Engineer: The target is NADPH-dependent 7-cyano-7-deazaguanine reductase from Acinetobacter, and the binder is a nanobody.

Target sequence: MNEEEQVLKFIDPNNIVVTLKTTNNFETAELTDQRGIVYYLKRVKTKNGIRLENGNTSIHFNSGSGILKIGQGRPIKVIEVKS

Starting design: EVQLVESGGGVVQPGGSLRLSCAASGFTFSNYTMSWVRQAPGKGPEWVSAIFSIFGDPYYADSVKGRFTISRDNSKNTLYLQMNSLRPEDTALYYCAKDTGSTYPVPIDISSQGTLVTVSS

Structure prediction before any mutation:
């Protein structure tokens, strides 16, 4: 059993919500989009913040701000929602 | 007044290279995501690439990934698109665009004439 689950939620100004779940400090994570589709992402090296990706899906975030790209969609700016 | 002036287009053979530039004025360039959009004859606008103000991350449409490189120089208020391994299907009028929000559509608020790229043998 993984020791500790971290869940982050991100929203764009048009109220699209995605959830990012990890149990290993974002070395891997599950991104769930607003339709409930789950993408399994892996961390990649970056100069700033945390970037996770798999194919055409990625999230790159730092300090409550991020860039989200889902599949063939365009990348969008997102803001972390604190709960 | 926002102004975007594209240059660097031309006629090139398949496999060739071109470097597009976009000079921006009338806004705080470094605060905005910038995009390249192209429109081929008889087609609607197609998003090509974007570079975000945060992180500086570049993003590409699948059709150009690996061949095109977007970059920006915030000190010169200039956006660039290096286009390599050009194909006839890259023939289009290329525009740069200021992202005025976090919307999904191709930025339509284009106030420029664009620069024409023609790839033909």
């Amino acid at each position: 059993m993984n020791e500790e689950e971290q869940v982050l939620k991100f929203i764009d100004p048009n109220n699209i919500v995605v959830t990012l779940k990890t149990t290993n400090n974002f070395e891997t994570a599950e991104l769930t989009d607003q339709r409930g589709i789950v993408y399994y992402l892996k961390r990649v090296k970056t100069k700033n913040g945390i970037r996770l990706e798999n194919g055409n899906t990625s999230i790159h975030f730092n300090s409550g701000s991020g860039i989200l790209k889902i599949g063939q969609g365009r990348p969008i700016k997102v803001i972390e929602v604190k709960s | 007044e926002v102004q975007l002036v594209e240059s660097g287009g031309g006629v090139v053979q398949p496999g060739g290279s071109l470097r597009l530039s976009c000079a921006a004025s009338g806004f705080t360039f470094s605060n905005y995501t910038m995009s390249w959009v192209r429109q081929a004859p008889g087609k609607g606008p197609e998003w090509v690439s974007a570079i975000f103000s945060i992180f500086g991350d570049p993003y590409y449409a699948d059709s150009v990934k690996g061949r095109f490189t977007i970059s920006r120089d915030n000190s010169k208020n200039t956006l660039y698109l290096q286009m390599n391994s050009l194909r006839p299907e890259d023939t289009a009028l290329y525009y740069c665009a200021k992202d005025t929000g976090s919307t999904y559509p191709v930025p339509i608020d284009i106030s420029s004439q664009g620069t024409l790229v023609t790839v033909s043998s």

How does the nanobody sit?

Analyst: The structures are models, and every gain, loss or tie in binding is computed rather than measured. Numbering is sequential along each chain, with no antibody scheme.

In and around the binder's CDR2 loop, Phe52, Ile54, Phe55 and Tyr59 surround Ile67, on a target strand. Binder Asp57 forms a salt bridge with target Arg51, while Asp62 and Lys65 hydrogen-bond to target Asn56. Framework Trp47 rests against the target loop carrying Arg74 and Pro75. From CDR3, Ser102 meets target Pro13, and Tyr104 and Val106 reach target Arg74.

Engineer: With that as the current lead, what does Pro105Tyr/Val106Ile do?

Analyst: It ties in silico, so the current lead stays. In CDR3, Pro105 only grazes target Arg74, whereas Tyr105 makes a backbone hydrogen bond to it. Meanwhile Ile106 loses most of valine's contact with that arginine. The two effects may cancel.

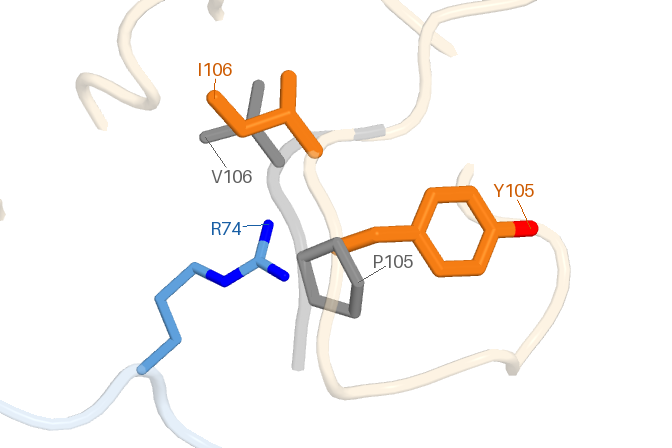
Pro105Tyr/Val106Ile beside target Arg74, with old side chains gray, new ones orange and target residues blue. These views use one predicted model apiece and draw its polar contacts as dashes; some don't hold up in repeat predictions, and the text doesn't count them.

Engineer: What about Phe52Tyr?

Analyst: This mutant underperforms badly in silico. Phe52 lies against target Ile67, Pro75 and Ile76, and with tyrosine the nanobody has no reliable placement. Burying a hydroxyl in that nonpolar patch is probably costly.

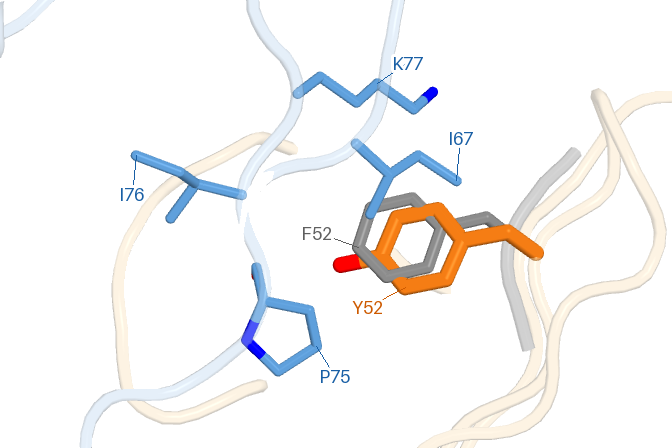
Phe52Tyr with target Ile67, Pro75, Ile76 and Lys77.

Engineer: And Phe52Leu/Ile54Leu?

Analyst: It falls far behind the current lead in silico. The original residues both touch target Ile67, and the mutant's docking is uncertain. Leucine may cover the patch less fully than the Phe52 ring, though the pair does not separate the replacements.

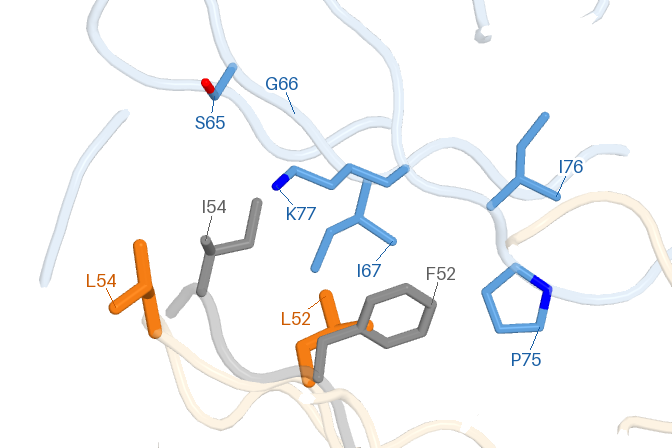
Phe52Leu/Ile54Leu laid onto the earlier pose, near target Gly66, Ile67, Pro75 and Ile76.

Engineer: How does Phe52His/Ser102Leu fare?

Analyst: It underperforms in silico, with no dependable pose. Histidine keeps a ring at 52 but brings polarity to a nonpolar patch, and leucine adds bulk where serine meets target Pro13. Either could contribute.

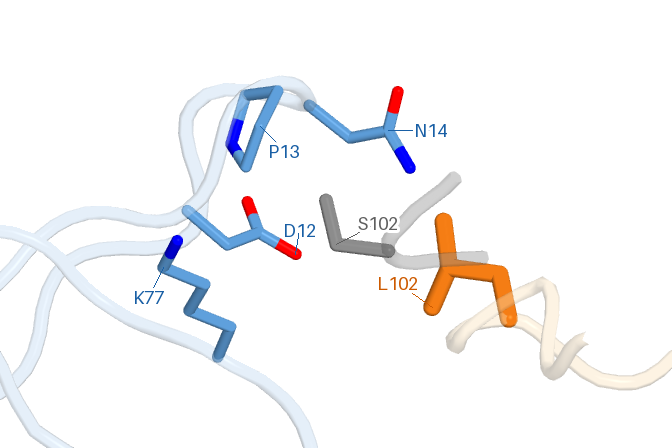
Ser102Leu laid onto the earlier pose, near target Asp12, Pro13, Asn14 and Lys77.

Engineer: What happens with Phe55His?

Analyst: Predicted binding drops sharply. Phe55 spans target His60, Phe61, Asn62 and Ile67, all on strands. The mutant cannot be placed with confidence, but I infer that a smaller, more polar ring covers this surface poorly.

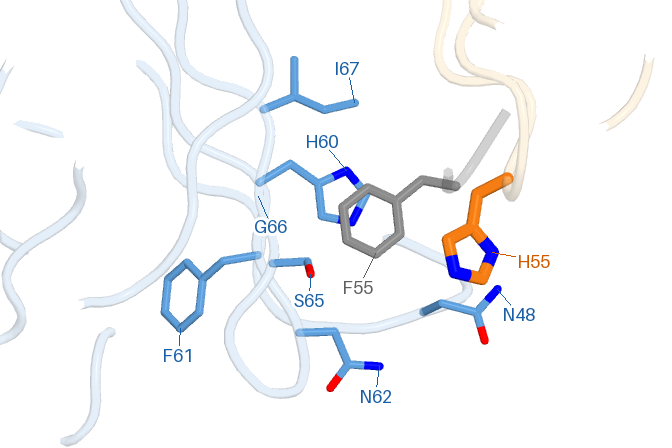
Phe55His laid onto the earlier pose, near target His60, Phe61, Asn62 and Ile67.

Engineer: And Phe55Arg/Tyr104Phe?

Analyst: That pair underperforms by a wide margin in silico, and its new contacts are unresolved. Arginine puts a flexible, charged chain where a ring lies across the target strands. Residue 104, beside target Ile16 and Ile76, also loses its hydroxyl, so the cause is not isolated.

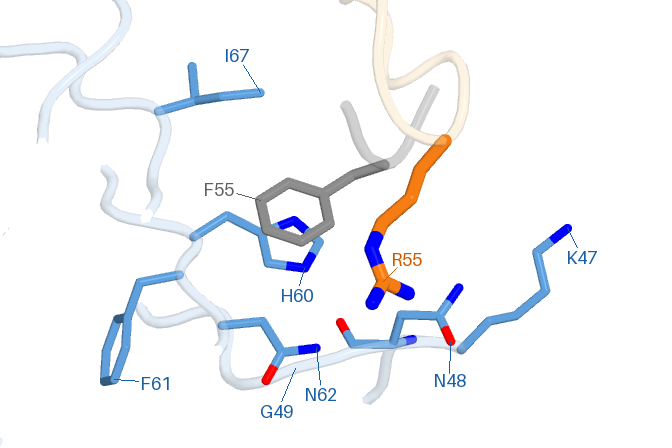
Phe55Arg laid onto the earlier pose, near target Asn48, His60, Phe61, Asn62 and Ile67.

Engineer: What does Phe55Asn give?

Analyst: A large loss in silico, with no settled binding mode. A short amide probably cannot replace the ring's coverage of target His60 through Asn62. Like histidine, it suggests that this position needs a broad hydrophobic face.

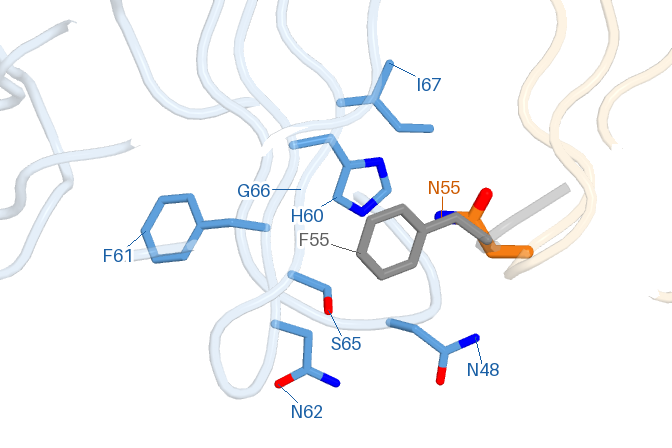
Phe55Asn laid onto the earlier pose, near target His60, Phe61, Asn62 and Ile67.

Engineer: And Phe55Asn/Tyr59Arg?

Analyst: It heavily underperforms the current lead in silico. Tyr59 hydrogen-bonds to target Arg51 and leans on Ile67, Lys69 and Pro75. Arginine might be repelled by those basic neighbours, but the pose is unreliable, and Phe55Asn alone already causes a large loss.

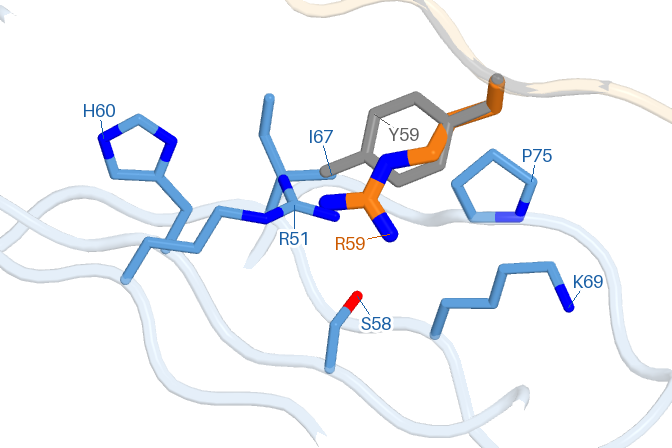
Tyr59Arg laid onto the earlier pose, near target Arg51, Ile67, Lys69 and Pro75.

Engineer: How about Phe52Tyr/Tyr59Thr?

Analyst: In silico it does far worse, and no trustworthy complex emerges. Threonine is probably too short to reach from target Pro75 to Arg51 as Tyr59 does. Its share is unknown, since Phe52Tyr is so damaging alone.

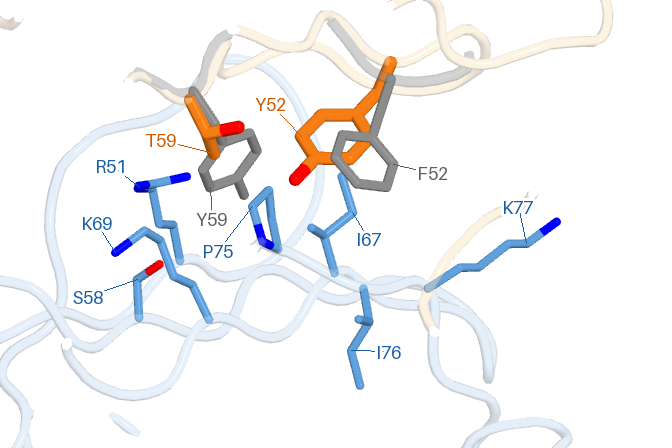
Phe52Tyr/Tyr59Thr with target Arg51, Ile67, Lys69, Pro75 and Ile76.

Engineer: What about Phe52Ile/Asp57Gln?

Analyst: The mutant underperforms severely in silico. Asp57 pairs with target Arg51 and hydrogen-bonds to His60, and neutral glutamine cannot keep a salt bridge. Isoleucine also removes the flat ring at 52. With the placement uncertain, both are plausible causes.

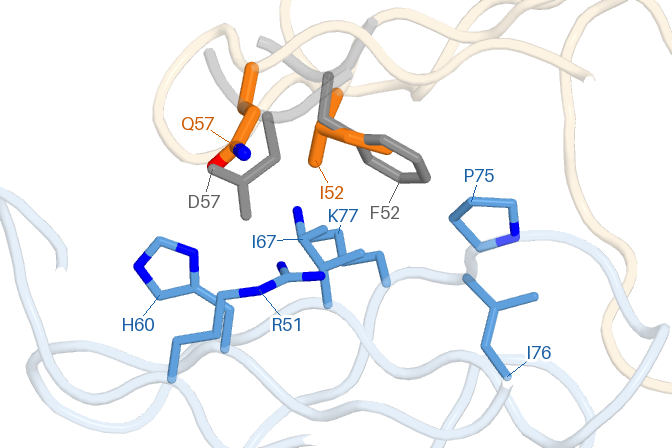
Phe52Ile/Asp57Gln with target Arg51, His60, Ile67, Pro75 and Ile76.

Engineer: And Ile54Leu/Ser102Asp?

Analyst: It outperforms the start in silico and becomes the current lead. Leu54 keeps isoleucine's contacts with target Gly66 and Ile67 and adds Ser65, perhaps because it branches farther from the backbone. Asp102 trades serine's firmer contact with target Pro13 for light touches on Pro13, Asn14 and Lys77. Its charge may suit that lysine, but neither replacement can be credited alone.

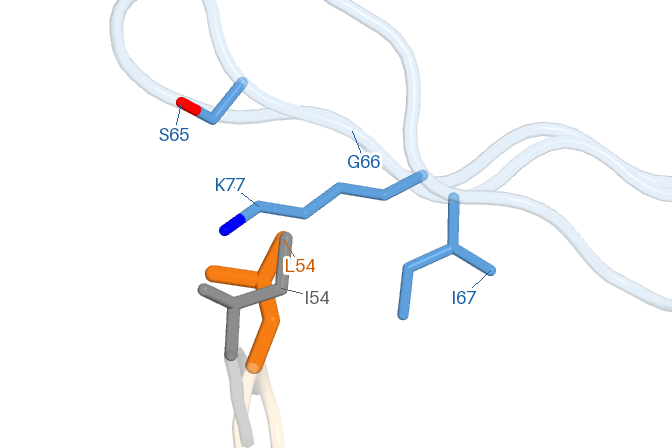
Ile54Leu with target Ser65, Gly66, Ile67 and Lys77.

Engineer: From there, what does Leu54Lys/Asp102Ser do?

Analyst: It underperforms greatly in silico and lacks a credible pose. Lysine brings charge to leucine's snug contact with target Ser65 through Ile67, while serine removes the acid near target Lys77. The start docks with Ser102, so I suspect the lysine, though this pair does not isolate it.

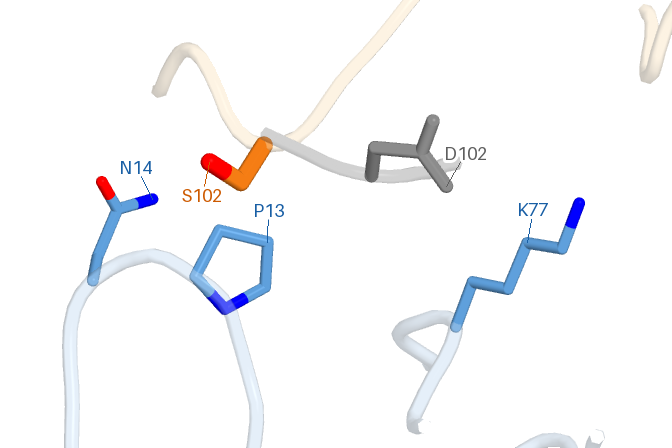
Asp102Ser laid onto the earlier pose, near target Pro13, Asn14 and Lys77.

Engineer: How does Gly56Asp fare?

Analyst: It comes out about level in silico, and the current lead keeps glycine. Neither residue holds a lasting target contact from this CDR2 position, which may explain the tolerance.

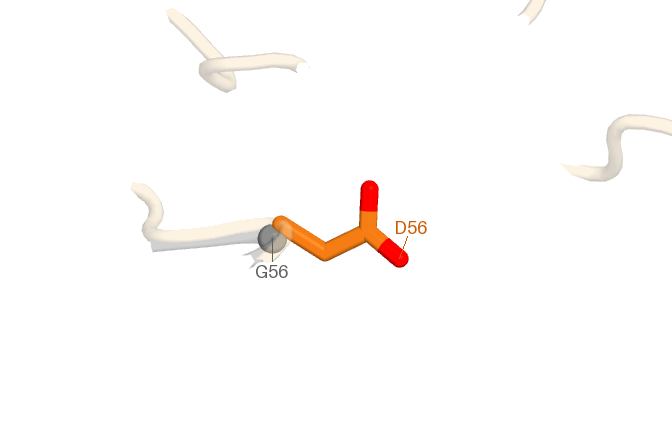
Gly56Asp, with no target residue close enough to be drawn.

Engineer: And Asp57Thr/Tyr104Phe?

Analyst: This mutant trails far behind in silico. Thr57 only brushes target Arg51 and His60, losing aspartate's salt bridge and hydrogen bond. Tyr104 just skims target Asn14 and Arg74 in the current lead, whereas Phe104 makes a backbone hydrogen bond to Asn14 and rests on Ile76. Since 104 gains contacts, the loss at 57 seems the likelier cause.

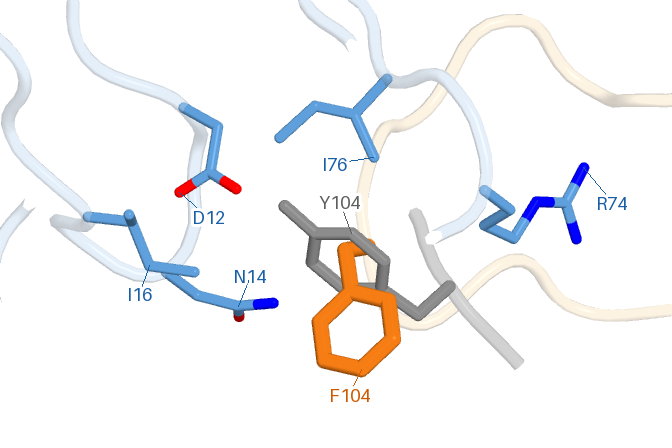
Tyr104Phe with target Asp12, Asn14, Ile16, Arg74 and Ile76.

Engineer: What happens with Leu54Arg?

Analyst: It underperforms steeply in silico. Leucine's fit against target Ser65, Gly66 and Ile67 gives way to an undefined pose. As with lysine, a long cation probably suits this spot poorly, especially with target Lys77 nearby.

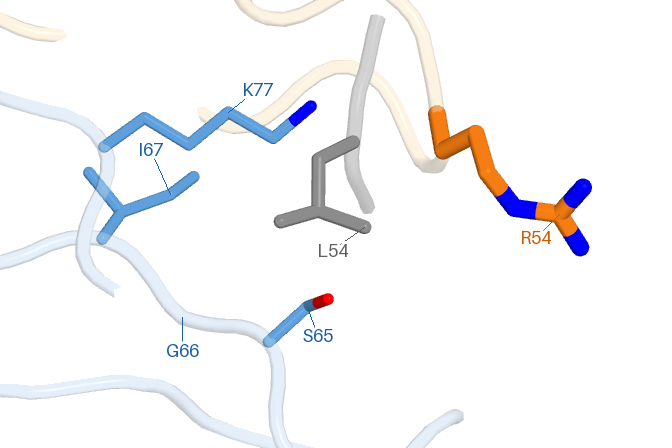
Leu54Arg laid onto the earlier pose, near target Ser65, Gly66, Ile67 and Lys77.

Engineer: How about Tyr59Val/Pro105Asn?

Analyst: Predicted binding is much poorer, and the docking is unclear. Valine cannot supply tyrosine's hydrogen bond to target Arg51. Asparagine may loosen CDR3 where Pro105, in the current lead, makes a backbone hydrogen bond to target Arg74. Their effects cannot be separated.

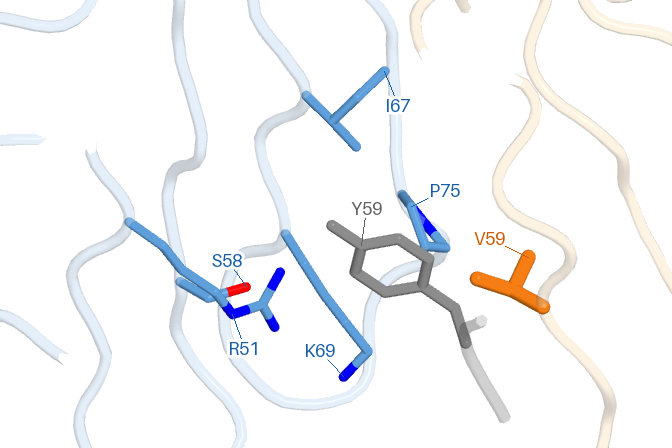
Tyr59Val with target Arg51, Ser58, Ile67, Lys69 and Pro75.

Engineer: And Tyr59Trp?

Analyst: It underperforms by a large margin in silico, with no convincing placement. Aromatic character alone appears insufficient. Tryptophan lacks the hydroxyl for target Arg51 and may be too bulky between target Ile67, Lys69 and Pro75.

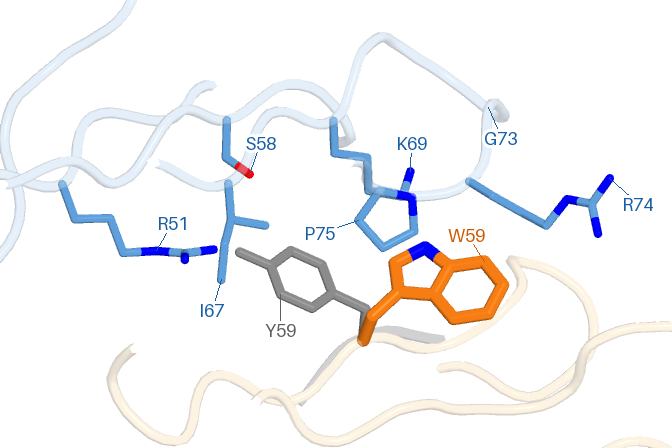
Tyr59Trp with target Arg51, Ile67, Lys69 and Pro75.

Engineer: What does Pro105Glu give?

Analyst: It outperforms the current lead in silico and takes its place. Both residues make a backbone hydrogen bond to target Arg74, so the contacts do not explain the gain. A negative charge near that arginine may help, though Glu105 shows no salt bridge.

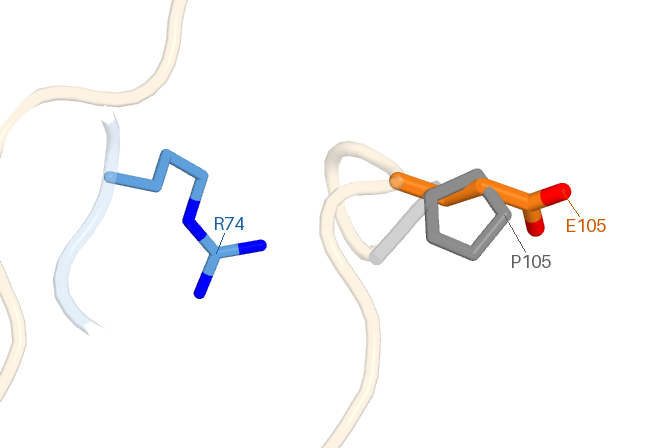
Pro105Glu beside target Arg74.

Engineer: And Thr33Val/Gly56Asp?

Analyst: The pair outperforms in silico, and both replacements are carried forward. In CDR1, Val33 only grazes target Lys77, as threonine does, and residue 56 still has no stable partner. Elsewhere, binder Phe55 gains contact with target Asn48, which hints at a small loop adjustment. Gly56Asp alone is neutral in an earlier background, so the gain may come from valine or from the combination.

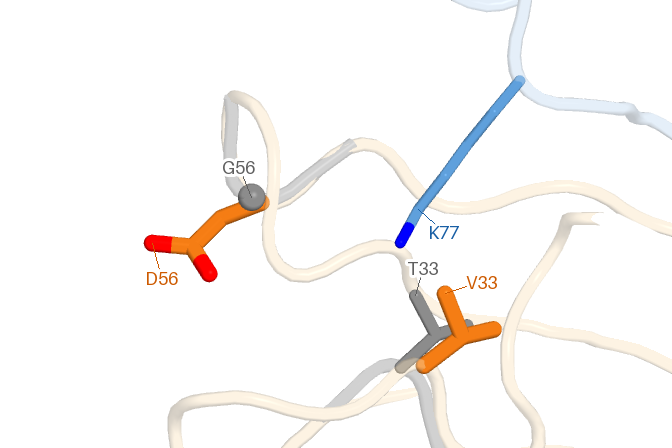
Thr33Val/Gly56Asp with target Lys77.

Engineer: Which design is best overall?

Analyst: The current lead, Thr33Val/Ile54Leu/Gly56Asp/Ser102Asp/Pro105Glu. It far outperforms the start in silico, and its interface is predicted with confidence.

Final design: EVQLVESGGGVVQPGGSLRLSCAASGFTFSNYVMSWVRQAPGKGPEWVSAIFSLFDDPYYADSVKGRFTISRDNSKNTLYLQMNSLRPEDTALYYCAKDTGDTYEVPIDISSQGTLVTVSS

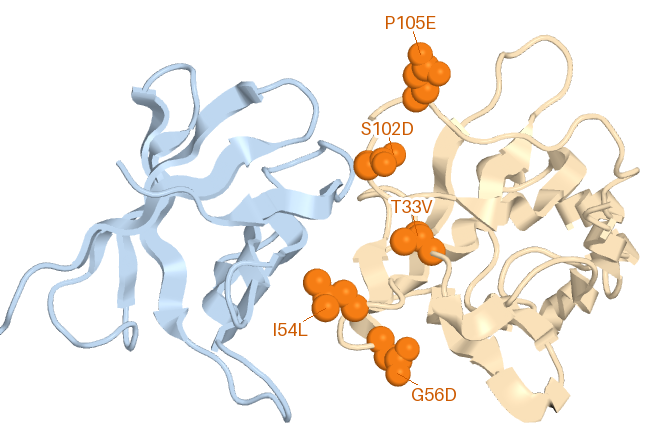
The whole final complex, with the target pale blue, the binder pale orange and side chains that differ from the start as orange spheres.

Engineer: What does this target want from a binder?

Analyst: The predictions favor a closely fitted hydrophobic cluster around target Ile67. On the binder, that means phenylalanine at 52 against target Pro75 and Ile76, phenylalanine at 55 across target His60 through Asn62, and an aliphatic residue such as leucine at 54. Beside the cluster, binder Asp57 and Tyr59 hold target Arg51 through a salt bridge and a hydrogen bond.

Other contacts support this core in the final model, though most are never varied. Binder Trp47 lies against target Arg74 and Pro75, and binder Asp62 and Lys65 hydrogen-bond to target Asn56. In CDR3, Asp99 forms a salt bridge with target Arg74, Thr100 and Gly101 make backbone hydrogen bonds with target Lys77, and Tyr104 hydrogen-bonds to target Asp12. Acidic side chains appear to suit this basic edge, most clearly Glu105 and possibly Asp102.

The predictions disfavor polar or smaller residues at binder positions 52 and 55, even one added hydroxyl at 52, and positive charge at 54. Every mutant that replaces Asp57 or Tyr59 also falls far behind, although only Tyr59Trp does so as a single replacement. They favor keeping the aromatic core and its salt bridge intact while adjusting shape and charge around the rim.